Biochemist: The target is a CdiI immunity protein domain-containing protein from Enterobacterales: MKTNYCILGNNYHIENVENIYDEISALDFNKTELEEVTRLDEDLFQLALNDGVVVDIGWYPSFEEGGEFIIQMIQNSDWDHPIIKISSGWDKNELIEKLNIVLEQLPFCLKS

The starting binder is a nanobody: QVQLQESGGGLVQAGGSLRLSCTTSGRTDMIYALSWFRQAPGEEREFVGAIIVSSGETYYADSVKGRFTISRDNAKNTFYLQMNSLKTEDTAVYYCAATKFLKPPDSPEWYSYWGQGTQVTVSS

This is the structural model for those sequences.
């Protein structure tokens, strides 16, 4: 049972993970949005817990300069009423900060 | 990434049938769901139906349920929209789309990967 995860260069202890997809950690934030734009789709990161909570990050609108990351916490597939929905610009530190706000709402998540 | 290409559109009489194809290429192992949308002139894109790659489960909009069928050929990286009992209201450009994650299948805002579209025209 895996409980230690490296996301955007930070280590987290997260319990009850059913599945995790992480393509957001591979983005090169030293490049501009335009230089990375072909990688900026809506499906960059998803953490699914056994209790039906999902933390999702995508870039919106996909493949466009001037978009933004949207970080959402969804419960029981209710995408119309996210528990949390916040945005981040193209900045690694801002993205980490915003993701941490969302992850700290999980009952069994600790940042190392 | 993923590339999608539709084919099989054309002109057909009301009551007739047509089969559309969507060929997938690139990183096709990343695909979670494949969907069909359609767009008539001056209207927004409308959900038609979807298939979940791993399970084969299918979903349809009420307007096409019982008339349209989605199927898939894994060996050819192709999925199909079989359209029966066509009506003039089915006239549209038909698009295939793909997503890597489970998200609401009936909303085009959750899809990043789209084909170029194929025209279906149903005449009376």
């Amino acid at each position: 049972m895996k409980t230690n995860y490296c996301i955007l260069g930070n280590n987290y202890h997260i319990e009850n993970v059913e599945n995790i997809y992480d393509e957001i950690s591979a983005l090169d934030f030293n490049k501009t949005e335009l230089e990375e734009v072909t990688r900026l789709d809506e499906d960059l990161f998803q953490l699914a817990l056994n209790d039906g909570v999902v933390v999702d990050i995508g870039w919106y609108p996909s493949f466009e300069e001037g978009g933004e990351f949207i970080i959402q916490m969804i419960q029981n597939s209710d995408w119309d009423h996210p528990i949390i929905k916040i945005s981040s610009g193209w900045d690694k530190n801002e993205l980490i900060e915003k993701l941490n706000i969302v992850l700290e709402q999980l009952p069994f998540c600790l940042k190392s | 990434q993923v590339q999608l290409q539709e084919s099989g559109g054309g002109l057909v009489q009301a009551g007739g049938s047509l089969r559309l194809s969507c060929t997938t290429s690139g990183r096709t192992d990343m695909i979670y769901a494949l969907s069909w949308f359609r767009q008539a002139p001056g209207e927004e894109r409308e959900f038609v139906g979807a298939i979940i790659v791993s399970s084969g489960e299918t979903y349809y909009a009420d307007s096409v349920k019982g008339r349209f069928t989605i199927s898939r050929d894994n060996a050819k990286n192709t999925f199909y929209l079989q359209m029966n009992s066509l009506k003039t209201e089915d006239t549209a450009v038909y698009y295939c789309a793909a997503t890597k994650f489970l998200k609401p299948p009936d909303s085009p805002e959750w899809y990043s990967y789209w084909g170029q579209g194929t025209q279906v025209t149903v005449s009376s």

Where do they meet?

Structural biologist: The binder's CDR3 loop covers a patch of target strands and loops where acidic Glu23, Asp41, Glu42, Asp43 and Asp56 mingle with aromatic Tyr21, Tyr60, Phe63 and Trp79. Numbering is sequential along each chain, not an antibody scheme. All structures and binding effects here are computed, not measured.

Biochemist: With that nanobody as the template, does changing its serine 112 to alanine affect binding at all?

Structural biologist: Yes, predicted binding weakens greatly. Ser112, in CDR3, rests against target Asp41 and Phe63 and hydrogen-bonds to the Glu42 backbone. Alanine lacks the hydroxyl, but the mutant has no reliable docked structure, so the cause is uncertain.

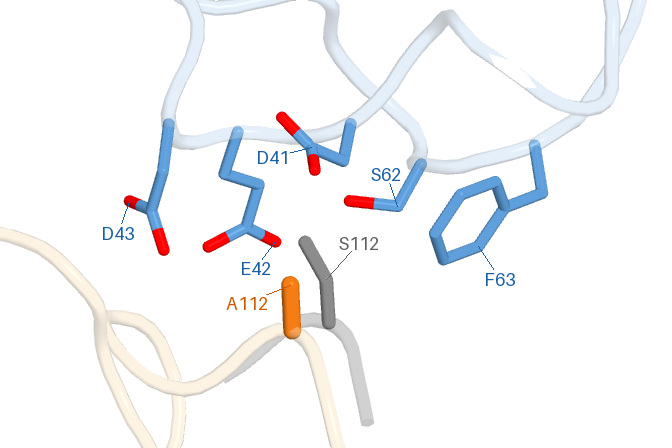
Serine 112 to alanine, with the old side chain gray, the new one orange and target residues, including Asp41, Glu42 and Phe63, blue. In every panel, a dashed line is a polar contact in that particular model; the text goes by what most predictions agree on, which may be fewer bonds.

Biochemist: Does a mutant with leucine 102 to methionine, lysine 103 to tyrosine and tryptophan 110 to tyrosine bind more or less tightly?

Structural biologist: Far less tightly, as modelled. Binder Lys103 forms salt bridges with target Asp43 and Asp56, Trp110 lies against target Tyr60 and Trp79, and Leu102 is peripheral. Losing the charge plausibly hurts, though no replacement is isolated and the new contacts are unresolved.

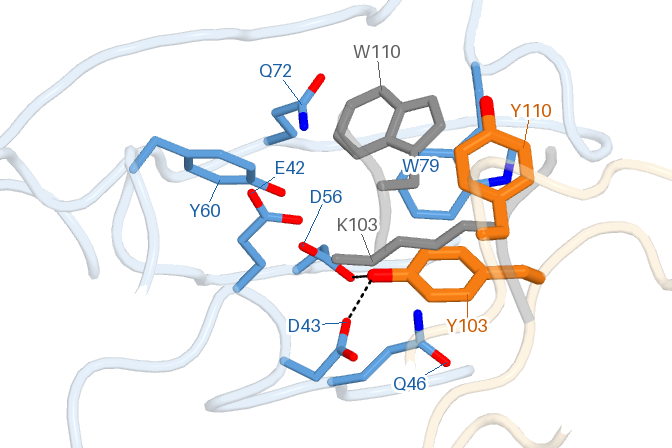
Lysine 103 to tyrosine and tryptophan 110 to tyrosine, near target Asp43, Asp56, Tyr60 and Trp79.

Biochemist: Do threonine 99 to leucine, phenylalanine 101 to tyrosine and lysine 103 to glutamine enhance binding?

Structural biologist: No, computed binding falls sharply, without a dependable pose. Leucine cannot keep Thr99's hydrogen bond to target Asp43, tyrosine adds a hydroxyl to a closely packed ring, and glutamine cannot form salt bridges. Any could contribute.

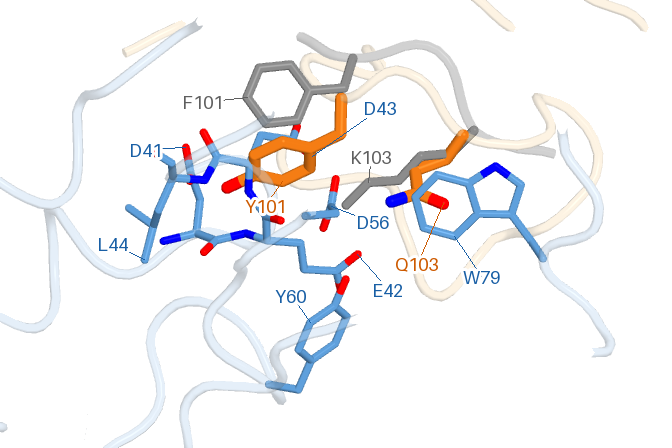
Phenylalanine 101 to tyrosine and lysine 103 to glutamine, overlaid on the template's pose beside target Asp43, Leu44 and Asp56.

Biochemist: Does phenylalanine 101 to leucine alone gain or lose affinity?

Structural biologist: It loses much of its predicted affinity. The ring contacts target Tyr21 and the stretch from Asp43 to Gln46. Smaller leucine may cover that surface too poorly in this template, although the mutant cannot be placed reliably.

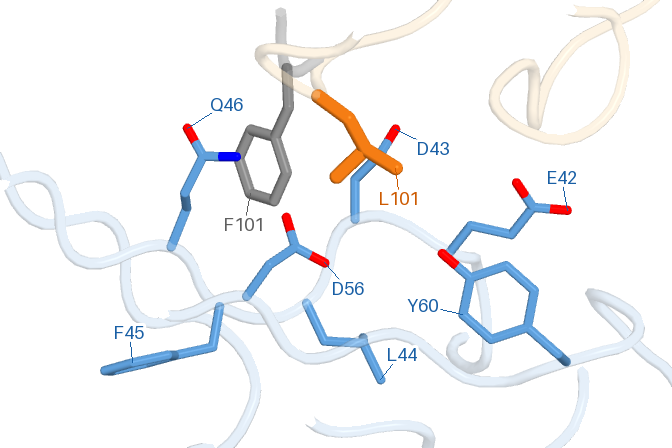
Phenylalanine 101 to leucine, overlaid on the template's pose beside target Asp43, Leu44, Phe45 and Gln46.

Biochemist: With lysine 100 to arginine, lysine 103 to arginine and tryptophan 110 to tyrosine, should binding hold, rise or fall?

Structural biologist: It is expected to fall steeply. Binder Lys100 pairs with target Glu23 and Asp41, so both lysines sit between acids. Arginine keeps the charge, yet no convincing complex emerges. Its broader tip may fit badly, but the aromatic replacement clouds that inference.

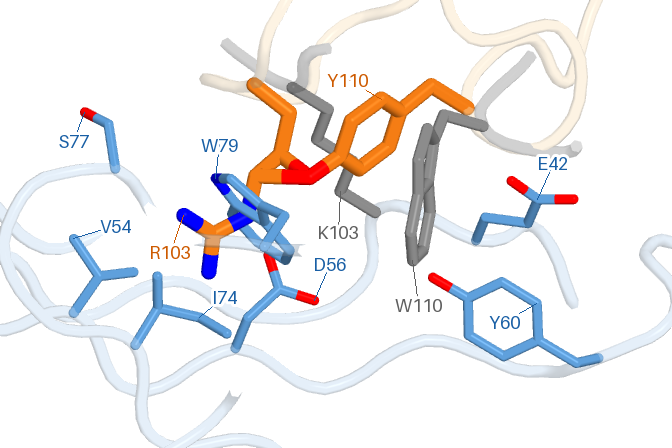
Lysine 103 to arginine and tryptophan 110 to tyrosine, overlaid on the template's pose near target Asp56, Tyr60 and Trp79.

Biochemist: Do proline 104 to alanine, tryptophan 110 to tyrosine and serine 112 to glycine change anything?

Structural biologist: Not really; predicted binding is about equal, so the template stays. Binder Ala104 only grazes target Trp79, where proline packed, and Tyr110 keeps target Tyr60 but loses Trp79. Gly112 gives up serine's packing but bonds to target Glu42 through its backbone. Elsewhere, new hydrogen bonds to target Tyr21, Glu42 and Asp43 may offset a lost Glu23 salt bridge and reduced packing by binder Phe101.

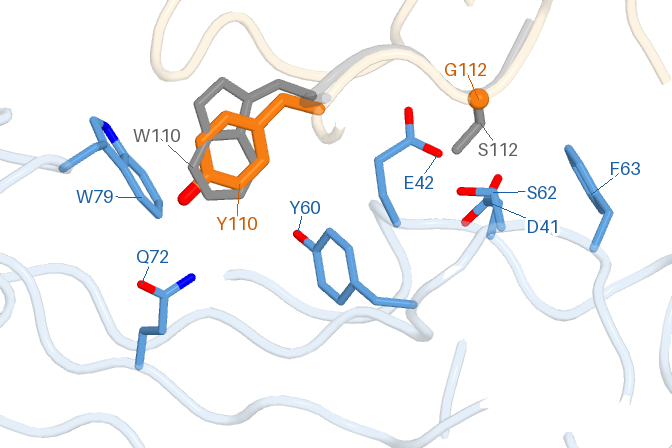
Tryptophan 110 to tyrosine and serine 112 to glycine, near target Glu42, Tyr60, Phe63 and Trp79.

Biochemist: Is binding tighter or looser with threonine 99 to leucine, tryptophan 110 to tyrosine and serine 112 to arginine?

Structural biologist: Much looser, by prediction, with no trustworthy pose. Arginine might seem suited to the target's acids, but it could crowd the spot where serine meets target Asp41 and Phe63.

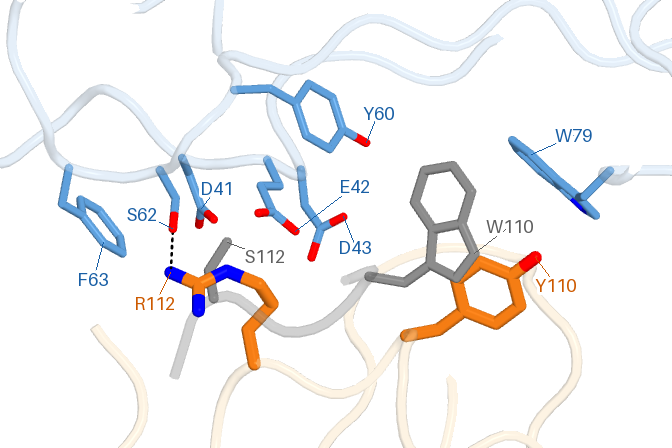
Serine 112 to arginine and tryptophan 110 to tyrosine, near target Asp41, Glu42, Tyr60 and Phe63.

Biochemist: Do lysine 100 to leucine, phenylalanine 101 to leucine and leucine 102 to isoleucine improve binding?

Structural biologist: No, they reduce modelled binding, and the docking is uncertain. Leucine cannot replace Lys100's salt bridges to target Glu23 and Asp41, and the replacement at 101 already hurts this template alone.

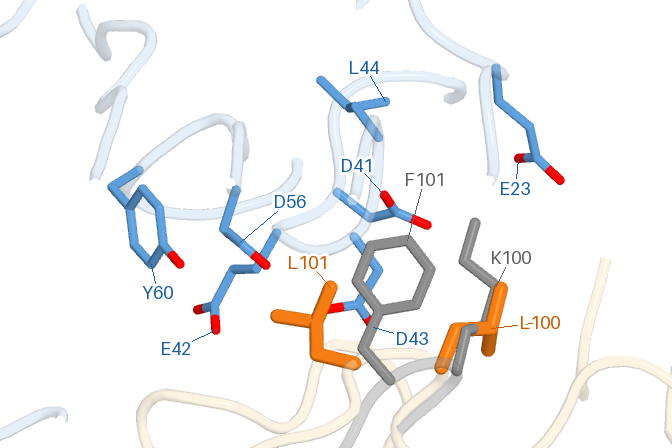
Phenylalanine 101 to leucine and lysine 100 to leucine, overlaid on the template's pose near target Glu23, Asp41 and Asp43.

Biochemist: Is affinity gained or lost with phenylalanine 101 to asparagine, lysine 103 to asparagine and tryptophan 110 to lysine?

Structural biologist: A large loss is predicted. Two packing rings vanish along with the charge facing target Asp43 and Asp56. Without a credible complex, their shares cannot be separated.

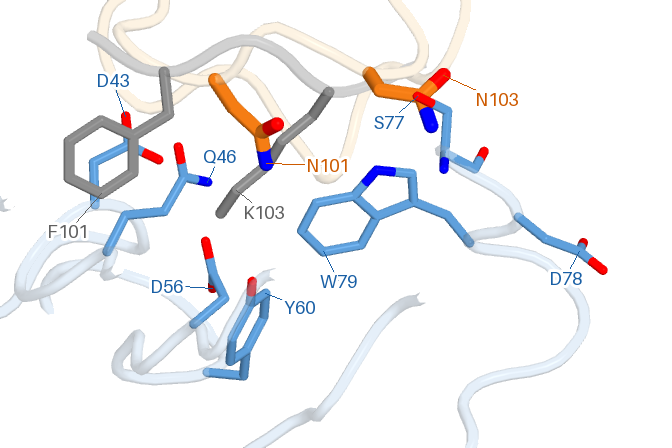
Phenylalanine 101 to asparagine and lysine 103 to asparagine, overlaid on the template's pose near target Asp43, Gln46 and Asp56.

Biochemist: Should methionine 30 to arginine, tryptophan 110 to tyrosine and serine 112 to arginine keep, gain or lose binding?

Structural biologist: They are expected to lose heavily. Met30, in CDR1, only brushes target Glu23. Arginine could pair with that acid, but no settled pose supports it. Bulk at binder position 112 is again a suspect.

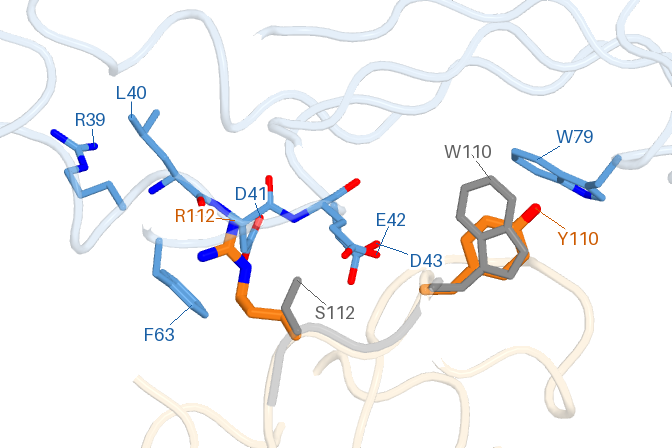
Serine 112 to arginine and tryptophan 110 to tyrosine, overlaid on the template's pose near target Asp41, Phe63 and Trp79.

Biochemist: Does threonine 99 to leucine do anything by itself?

Structural biologist: Yes, it greatly strengthens predicted binding, and this mutant becomes the template. Leucine gives up threonine's hydrogen bond and scarcely reaches target Asp43, while Lys100 loses a backbone bond there. However, binder Arg27 gains a salt bridge to target Glu23, and Leu102's backbone bonds to target Gln46. The loop may settle differently, a benefit apparently masked in the earlier combinations.

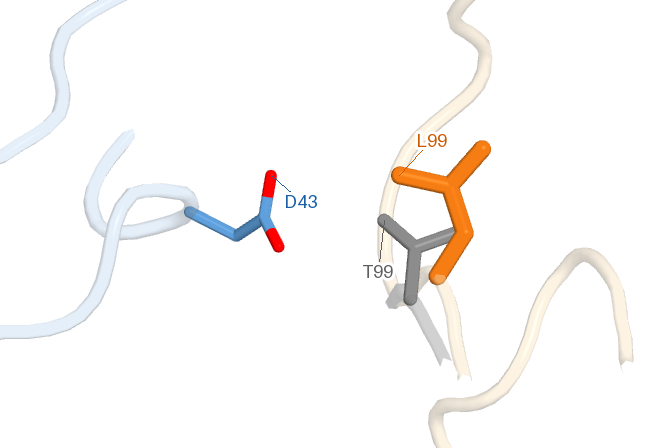
Threonine 99 to leucine, beside target Asp43.

Biochemist: Do arginine 27 to histidine, tyrosine 111 to arginine and serine 112 to glycine tighten or loosen binding?

Structural biologist: They loosen it greatly in the prediction, leaving the pose undetermined. Arg27's salt bridge and Ser112's packing presumably go, while Tyr111 only skims target Glu42. Glycine at 112 is tolerated in another combination, so it cannot simply take the blame.

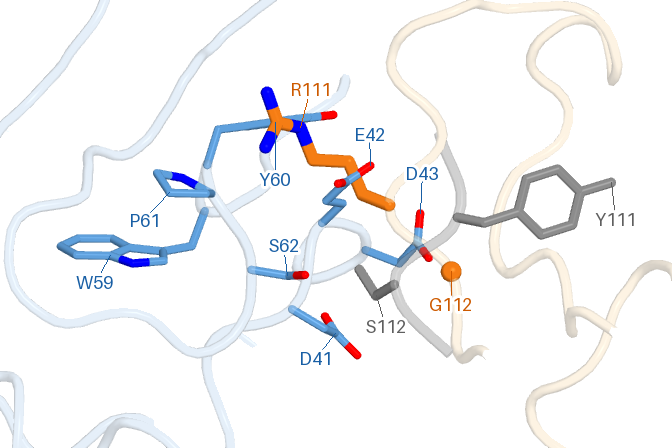
Serine 112 to glycine and tyrosine 111 to arginine, overlaid on the template's pose near target Asp41, Glu42 and Tyr60.

Biochemist: Do phenylalanine 101 to leucine, proline 105 to isoleucine and tyrosine 111 to phenylalanine enhance binding?

Structural biologist: Yes, computed binding improves, and all three enter the template. Leu101 keeps target Tyr21, Asp43 and Gln46 but loses Leu44 and Phe45. Before and after, position 105 has no lasting contact and 111 hardly meets target Glu42, so the contacts don't explain the gain. Since Leu101 hurts the starting binder, its effect seems to depend on the surrounding loop.

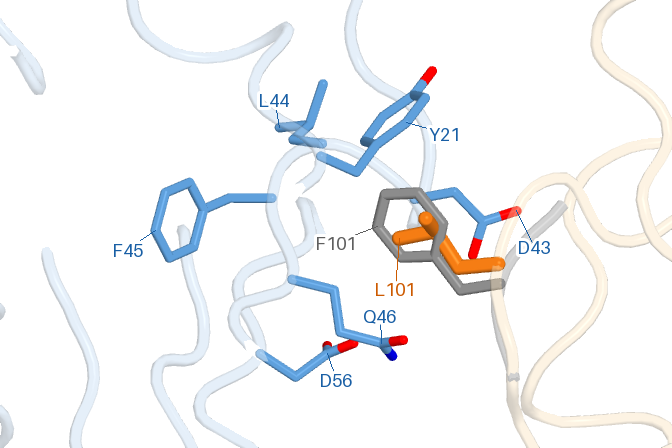
Phenylalanine 101 to leucine, near target Tyr21, Asp43 and Gln46.

Biochemist: Does serine 112 to lysine gain or lose affinity?

Structural biologist: Predicted affinity drops sharply. Lysine forms a salt bridge with target Glu42 but surrenders serine's contacts. The bridges from binder Arg27 to target Glu23 and binder Lys103 to target Asp56 also disappear, suggesting that accommodating a long side chain disturbs the wider interface.

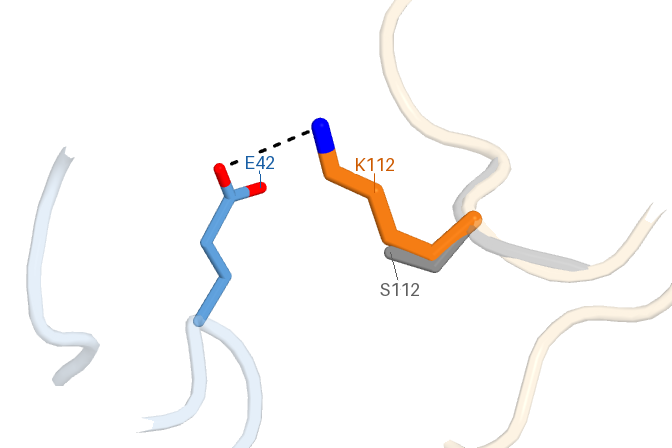
Serine 112 to lysine beside target Glu42, with the template overlaid on the mutant's pose.

Biochemist: Should leucine 102 to aspartate preserve, raise or lower binding?

Structural biologist: It is expected to raise it, and it joins the template. Either residue bonds to target Gln46 through its backbone, so the contacts offer no explanation.

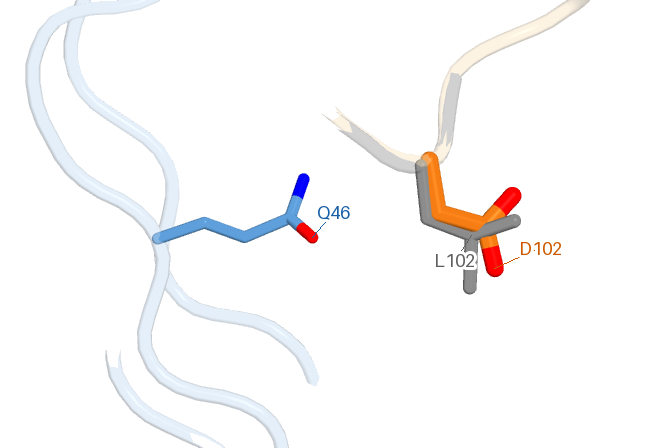
Leucine 102 to aspartate, beside target Gln46.

Biochemist: Does arginine 27 to histidine alone make any difference?

Structural biologist: Not really; it is modelled as neutral, and the template keeps arginine. Histidine loses the salt bridge to target Glu23 and makes no stable contact, so that CDR1 bridge appears dispensable here.

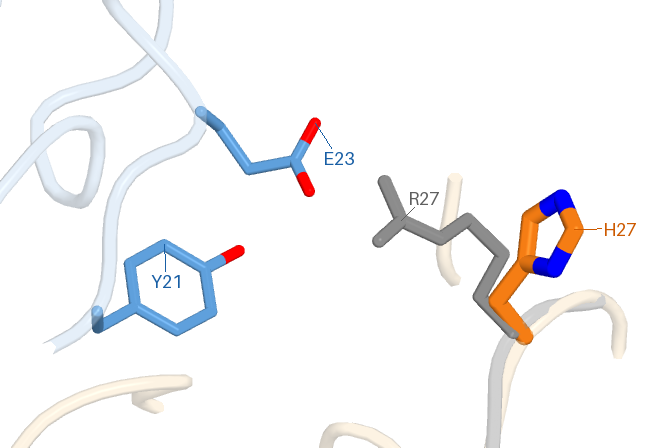
Arginine 27 to histidine, near target Tyr21 and Glu23.

Biochemist: Which design ranks highest overall?

Structural biologist: The one combining threonine 99 to leucine, phenylalanine 101 to leucine, leucine 102 to aspartate, proline 105 to isoleucine and tyrosine 111 to phenylalanine: QVQLQESGGGLVQAGGSLRLSCTTSGRTDMIYALSWFRQAPGEEREFVGAIIVSSGETYYADSVKGRFTISRDNAKNTFYLQMNSLKTEDTAVYYCAALKLDKPIDSPEWFSYWGQGTQVTVSS

Its interface is confidently modelled, and its predicted binding is far better than the starting nanobody's.

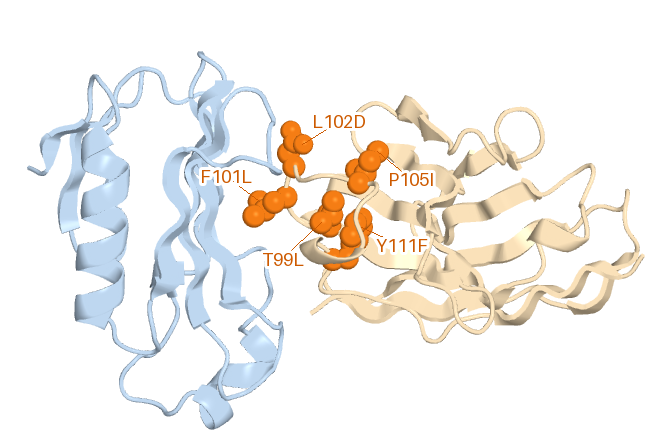
The whole final complex, with the target pale blue, the binder pale orange and side chains that differ from the start as orange spheres.

Biochemist: So what does this target want from a binder?

Structural biologist: The predictions favor a CDR3 with lysines at 100 and 103 among the target's acids. Around them, a hydrophobic residue at 101 covers target Tyr21 and Gln46, binder Pro104 and Trp110 meet target Trp79, and binder Ser112 and Tyr113 lie against target Asp41 and Phe63. Leucine at 99 and aspartate at 102 each help despite little side-chain contact.

They disfavor long, positive side chains at 112, where even alanine fares badly. Every mutant replacing either lysine also ranks lower, though always with other replacements present. Leucine at 101 is favored only in the company of Leu99, Ile105 and Phe111, so avoid introducing it alone.